Side-chain changes in an antibody Fv designed against a cold-shock domain protein

The site on this CSD domain-containing protein from Nitrobacteraceae poses a mixed chemical problem. Its strands display phenylalanines among lysines and arginines, and the adjoining loops are acidic, so a binder must cover nonpolar surface while accommodating charges of both signs. All structures and effects on binding described here are computed predictions, not measurements.

Target sequence: MYTGTLVKYLDKRGFGFIAIGAGTDDDRAFFVHISELQKAGVDIPRVGEEFLFDVAEREDGKTRAINLRAL

Starting Fv: VH: EVQLQQSGPELVQPGASVKISCKTSGYTFTDFMMHWVKQSHGKSLEWIGGIFPKNGRTSYKQSFKDKATLTVDKSSSTAYMELNSLTSEDSAVYYCATGPLRYWGQGTLVTVSA VL: DILLTQSPAILSVSPGERVSFSCRASQSVDVDLHWFQQRINGSPRLLIEYVEFLASGIPSRFSGSGSGTDFTLTINSVESEDIADYYCQQDESLPWTFGSGTKLEIK

Predicted starting complex, target first:
Amino acid sequence: MYTGTLVKYLDKRGFGFIAIGAGTDDDRAFFVHISELQKAGVDIPRVGEEFLFDVAEREDGKTRAINLRAL
Amino acid sequence: EVQLQQSGPELVQPGASVKISCKTSGYTFTDFMMHWVKQSHGKSLEWIGGIFPKNGRTSYKQSFKDKATLTVDKSSSTAYMELNSLTSEDSAVYYCATGPLRYWGQGTLVTVSA
Amino acid sequence: DILLTQSPAILSVSPGERVSFSCRASQSVDVDLHWFQQRINGSPRLLIEYVEFLASGIPSRFSGSGSGTDFTLTINSVESEDIADYYCQQDESLPWTFGSGTKLEIK
């Protein structure tokens, strides 16, 4: 379970990125689909919103944010 | 601070094997796949493969399946790449990288010559 | 395998000029396209993730754009420290691939 901040959202494409440690030397952004944001009760995503989330790892080693909860 | 420290340069004869190490610090070793990249002199970068430190599963570019073997030692937070049956075409700088390609080692020069 | 074609092979510009680097994919990589800088004798350095996310510590004169098959890296005002090779890289599918590179020279 990680805590992160929505740092970018591409409204026309329905996805964005949640970063762990925004404003630190160890920044990392995780892909997040709008469906995960909607499950967390966020219909209109805003940059700066904070979430608890899990990281799912794809078969190719790429990661994405899942199981979001708004903070 | 994340650091990936690779073993030093290798000068080897054709037909030999070499094992390159990539010792990590500053992050949880099992959080990210470790990737290996080849760069021949004056040429572009070529992804070799990657290894999941958590369970040891590997993925290789097809052309490297019979050339490279990736392993990890979780107790020392170190990844390894072994290159076998070396030829002059294997002479290159080899990098380890993670996060997925945010953090890079300094590179290991392998020179295959008589 | 997804081929990434970078053009031109060499860019030669004066300090302060705006320069753009092109990367074309042989099939769609959606937004899974990243840019790297490599100075002489250096390791690759991540500049931009996911087409347009500027990596930590990278100057704001760098920017990226594109989607699908056509991508552009732009340096708004080139500085002498930008002399390097620039590579695009895709991780949409395995094997991950890099472009052929564009060398930036300063006149």

Binder residues carry the prefix H: for the heavy chain or L: for the light chain, and target residues have no prefix. Numbering is sequential along each chain. Each mutant is compared with its parent, the best design up to that point.

The L:A55K + L:L94T + L:W96H mutant is set against the starting design, and its predicted binding is superior. In CDR-L3, L:W96 only grazes D60 and K62, whereas histidine rests against D60 and hydrogen bonds to it. L:T94 keeps the leucine's contact with D60, and neither residue at CDR-L2 position 55 steadily touches the target. Nearby, the L:E92 backbone gains a hydrogen bond to R58. Smaller polar side chains plausibly suit the acidic loop, although no change is isolated. This mutant becomes the parent.

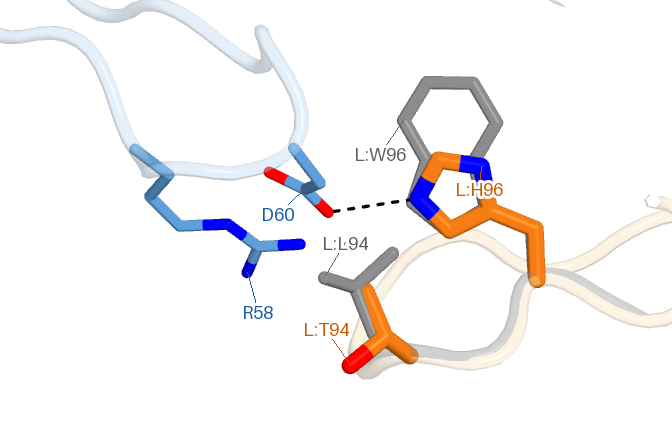
L:W96H and L:L94T near R58 and D60, with the old binder laid onto the new pose, old side chains in gray, new ones in orange and target residues in blue. Throughout, dashed lines are the polar contacts of just the one model drawn; only those that persist from model to model count as bonds in the text.

The L:D32Y + L:F53N mutant loses much of its predicted affinity. In the parent, L:D32 of CDR-L1 forms a salt bridge with K62, and L:F53 of CDR-L2 lies against K8, L10, F15 and F17. The mutant cannot be placed reliably on the target, so its contacts are unknown. Removing a charge partner and a broad nonpolar contact together is a likely cause. The parent is retained.

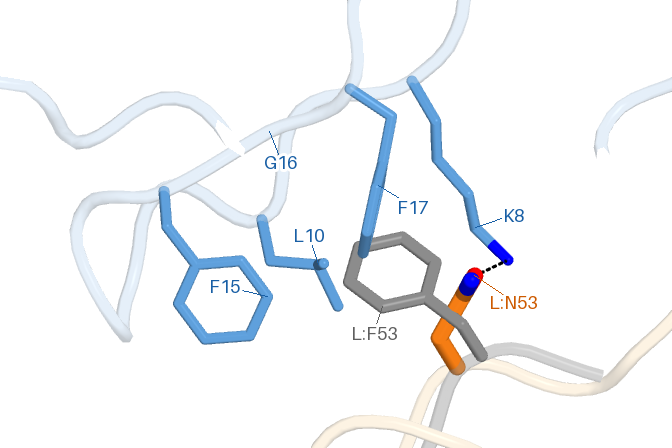
L:F53N beside target residues K8, L10, F15 and F17.

H:M33S + H:F52M is predicted to strengthen binding. Serine at CDR-H1 position 33 keeps the methionine's contact with G61 but gives up D60. In CDR-H2, H:F52 touches only E57, while H:M52 reaches E57, D60 and G61. A small residue beside a flexible one may follow this turn of the target more closely. Elsewhere, H:F32 meets F30, H:R102 hydrogen bonds to the A29 backbone and L:K55 forms a salt bridge with D27, though some light-chain packing on D60 and K62 is lost. Both changes are carried forward.

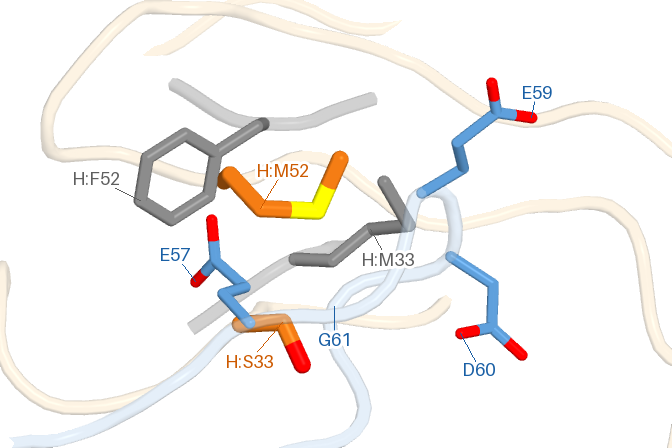
H:M33S and H:F52M beside target residues E57, E59, D60 and G61.

Introducing L:D32L + L:D91E sharply lowers the modelled affinity. Both parent aspartates form salt bridges with K62, and L:D91 in CDR-L3 also makes backbone hydrogen bonds to R58 and K62. No dependable bound structure emerges for the mutant. Leucine removes a charge and glutamate moves the other outward by a methylene group, which may dismantle the acidic seat for the lysine. Neither change is kept.

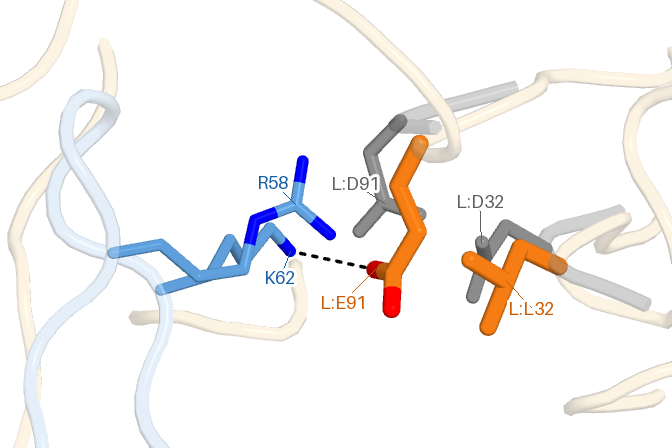
L:D91E and L:D32L with target residues R58 and K62.

H:P53V + H:G99L + L:V31Q amounts to a predicted upgrade to binding. In CDR-L1, glutamine preserves the valine's contact with F15 and adds hydrogen bonds to the side chain and backbone of R13. In CDR-H3, H:L99 lies against K62, where glycine makes no steady contact. Position 53 of CDR-H2 stays off the interface. H:H35 gains a hydrogen bond to the D60 backbone and L:S56 gains one to D26, while H:Y103 loses its bond to D27. The added polar reach and the added packing could both contribute. This mutant becomes the parent.

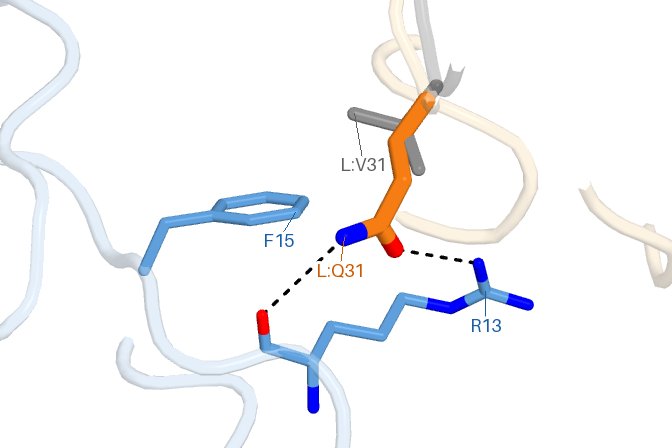
L:V31Q with target residues R13 and F15.

The L:Y50R + L:F53Q mutant behaves in the prediction as a severely compromised binder. Both CDR-L2 positions keep their neighbors: L:R50 still lies on F15, F17 and F31, and L:Q53 touches K8 and F17 while hydrogen bonding to D26. However, polar groups now replace aromatic rings over the target's phenylalanines, and the arginine brings a positive charge close to K62. Poorer nonpolar cover and repulsion are reasonable explanations. The parent stands.

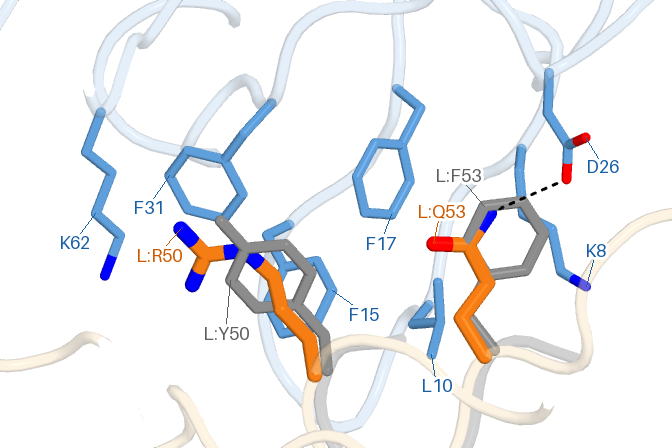
L:Y50R and L:F53Q among target residues K8, F15, F17, D26, F31 and K62.

Set against the parent, H:F32Q + L:E52N + L:S93G shows far inferior computed binding. H:F32 in CDR-H1 rests on R28 and F30, and glutamine holds neither contact. L:E52 in CDR-L2 touches L10 and forms a salt bridge with R13, whereas the shorter, neutral asparagine only brushes them. CDR-L3 position 93 remains at the fringe of R58. The lost packing and charge pair probably matter, although glycine could also loosen its loop. The changes are discarded.

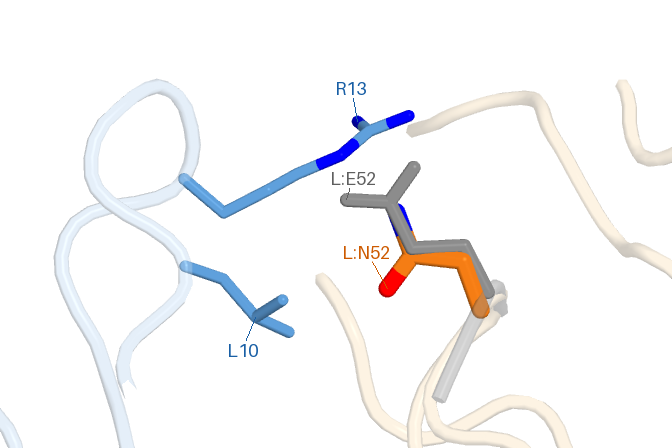
L:E52N with target residues L10 and R13.

The L:V51I + L:S93P mutant suffers a large loss of predicted affinity. Isoleucine in CDR-L2 touches R13 as valine does, and proline gives up only a marginal contact with R58. L:D91 loses its backbone hydrogen bond to K62, while L:E92 gains a salt bridge with R58. These contacts do not readily explain so large an effect, though proline may distort CDR-L3. The parent is retained.

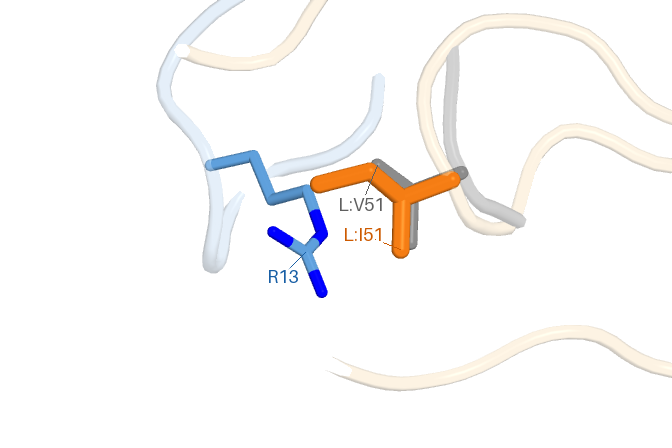
L:V51I beside target residue R13.

H:G26L + H:D31Y + L:E52D is predicted to weaken binding greatly. In CDR-H1, leucine loses the backbone hydrogen bond that H:G26 makes to R28, and tyrosine replaces the hydrogen bond between H:D31 and Y2 with simple packing. L:D52 keeps the salt bridge with R13 but no longer lies against L10 or R13. The bonds from H:S33 and H:H35 to the G61 and D60 backbone also disappear, suggesting a wider disturbance of CDR-H1. None of the changes is kept.

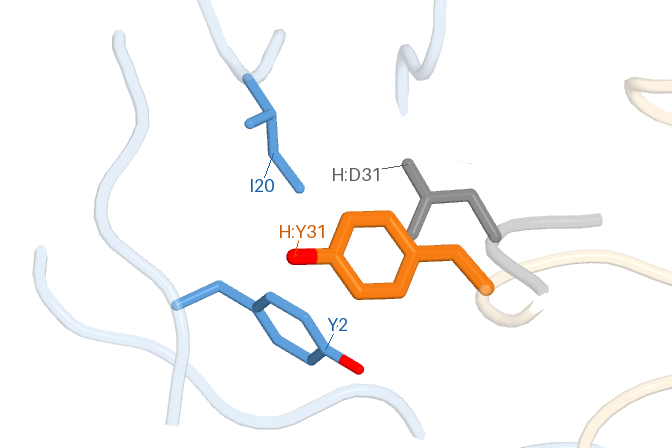
H:D31Y with target residues Y2 and I20.

Introducing H:S33Y + H:Y103F + L:D32E markedly lowers the expected affinity. Tyrosine trades the serine's hydrogen bond to the G61 backbone for a backbone bond to E57 and packing on D60 and G61. The binder shifts, and H:H35 and H:M52 lose contacts with this turn. In CDR-H3, H:F103 only skims D27, on which the tyrosine rests, while L:E32 preserves the salt bridge with K62. Crowding at position 33 is a plausible but unisolated cause. The parent stands.

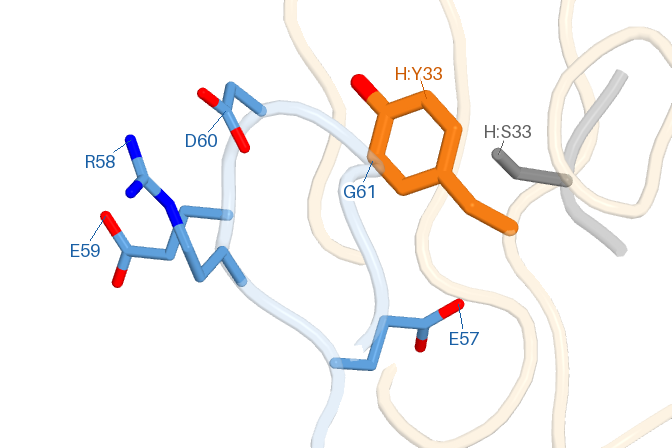
H:S33Y beside target residues E57 through G61.

H:D31N + L:Q31V + L:T94L represents a major downgrade to modelled binding. Asparagine loses the aspartate's hydrogen bond to Y2. The light-chain changes restore starting residues: valine keeps F15 but releases R13, and leucine touches E59 as well as D60. H:S33 and H:H35 again lose their bonds to the target backbone. The extra nonpolar contact apparently cannot offset the missing hydrogen bonds, and the mutant is dropped.

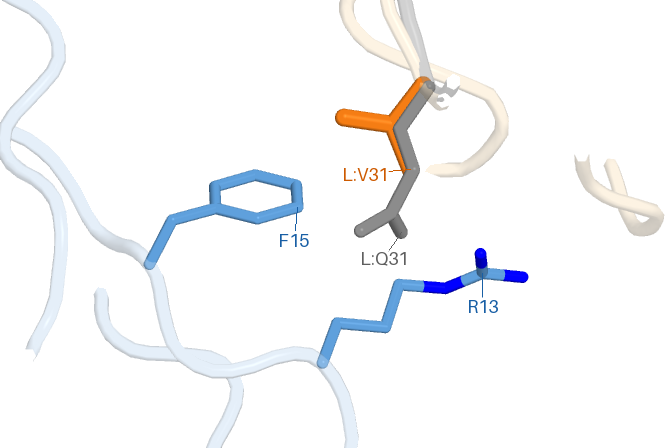
L:Q31V with target residues R13 and F15.

The H:S33Y + L:Q31L + L:D91H mutant is modelled as a much poorer binder. Leucine touches R13 and F15 but lacks the glutamine's hydrogen bonds. Histidine stays against K62 without the aspartate's salt bridge or backbone bonds, although L:E92 now pairs with that lysine. H:Y33 again forfeits the bond to G61, with accompanying losses at H:H35 and H:M52, which supports the idea that bulk fits badly there. The parent is retained.

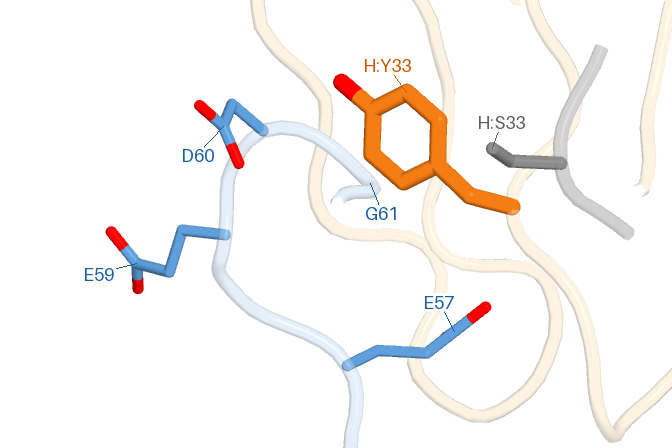
H:S33Y with target residues E57, E59, D60 and G61.

Compared with the parent, H:H35Y + L:Y50L + L:S93K has inferior predicted binding. H:Y35 in CDR-H1 keeps the bond to the D60 backbone and adds one to that of K62, and lysine, like serine, scarcely reaches R58. L:L50 still touches F15, F17 and F31, but may cover them less well than a ring does. Lost hydrogen bonds from L:K55 and L:S56 to D26 could also contribute. The changes are not carried forward.

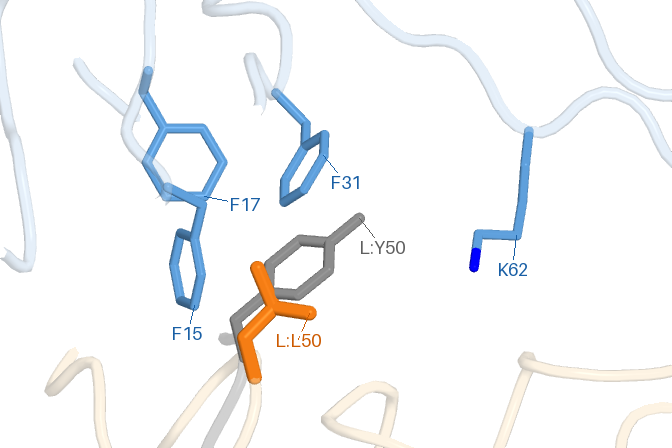
L:Y50L among target residues F15, F17, F31 and K62.

The H:G26S + L:Q31E + L:L54R mutant loses predicted affinity. Glutamate forms a salt bridge with R13 but gives up the glutamine's hydrogen bonds, consistent with a carboxylate being unable to donate to a backbone carbonyl. Serine loses the glycine's backbone bond to R28. In CDR-L2, position 54 exchanges a glancing contact with D26 for one with K8, and neighboring L:K55 lets go of D26 and D27. The new charge pair seems insufficient to cover these losses. The parent stands.

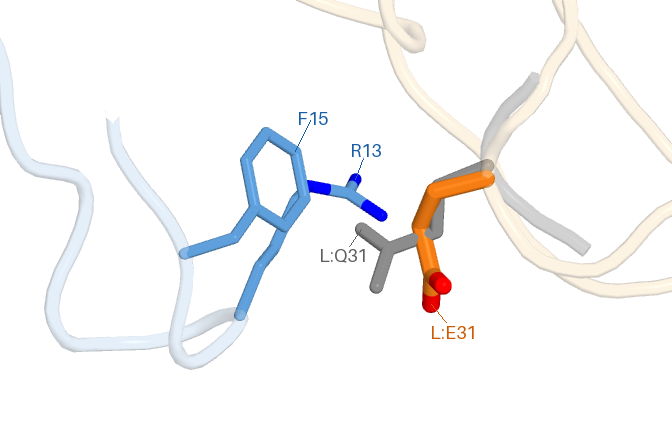
L:Q31E with target residues R13 and F15.

H:Y103F + L:Y50F is predicted to strengthen binding. Each change removes a hydroxyl and keeps the ring, with H:F103 still on D27 and L:F50 still on F15, F17 and F31. The unchanged contacts do not explain the gain. One possibility is that phenylalanine is easier to bury where a hydroxyl has no partner on the target. Both changes are kept.

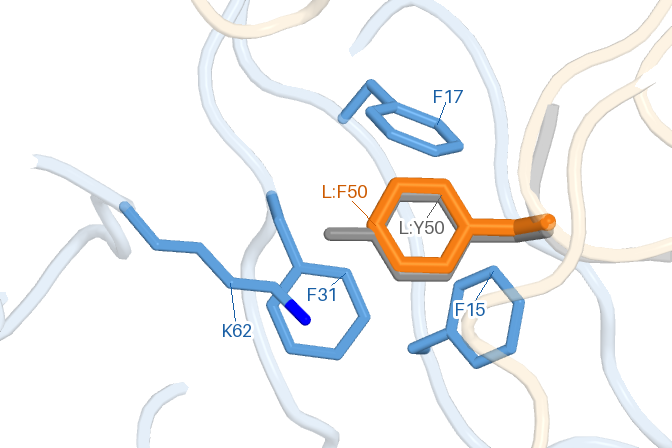
L:Y50F among target residues F15, F17, F31 and K62.

This last mutant is the best design overall, with a confidently modelled interface and far better predicted binding than the start. It carries H:M33S + H:F52M + H:P53V + H:G99L + H:Y103F and L:V31Q + L:Y50F + L:A55K + L:L94T + L:W96H.

Final Fv: VH: EVQLQQSGPELVQPGASVKISCKTSGYTFTDFSMHWVKQSHGKSLEWIGGIMVKNGRTSYKQSFKDKATLTVDKSSSTAYMELNSLTSEDSAVYYCATLPLRFWGQGTLVTVSA VL: DILLTQSPAILSVSPGERVSFSCRASQSVDQDLHWFQQRINGSPRLLIEFVEFLKSGIPSRFSGSGSGTDFTLTINSVESEDIADYYCQQDESTPHTFGSGTKLEIK

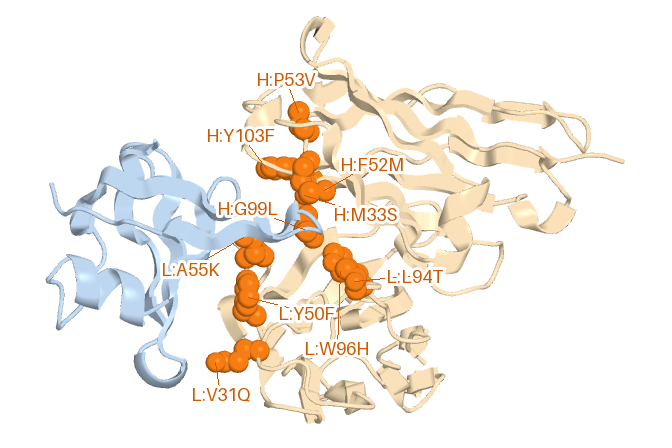
The final complex, with the target in pale blue, the binder in pale orange and side chains that differ from the start as orange spheres.

Because every mutant combines changes, preferences at single positions are inferences. The predictions favor aromatic rings at L:F50 and L:F53 over the target's phenylalanine patch, and at H:F32 against R28 and F30. Around these they favor matched polar groups: short acids at L:D32 and L:D91 for K62, an amide at L:Q31 and a long acid at L:E52 for R13, and a base at L:K55 for D26 and D27. The turn around D60 and G61 appears best served by small H:S33, flexible H:M52, nonpolar H:L99 and hydrogen-bonding H:H35 and L:H96, while H:G26 and H:D31 hold R28 and Y2.

The predictions disfavor removing the acids around K62, placing strongly polar or positive side chains on the phenylalanine patch, adding bulk at H:S33, and trading established hydrogen bonds for nonpolar contact alone.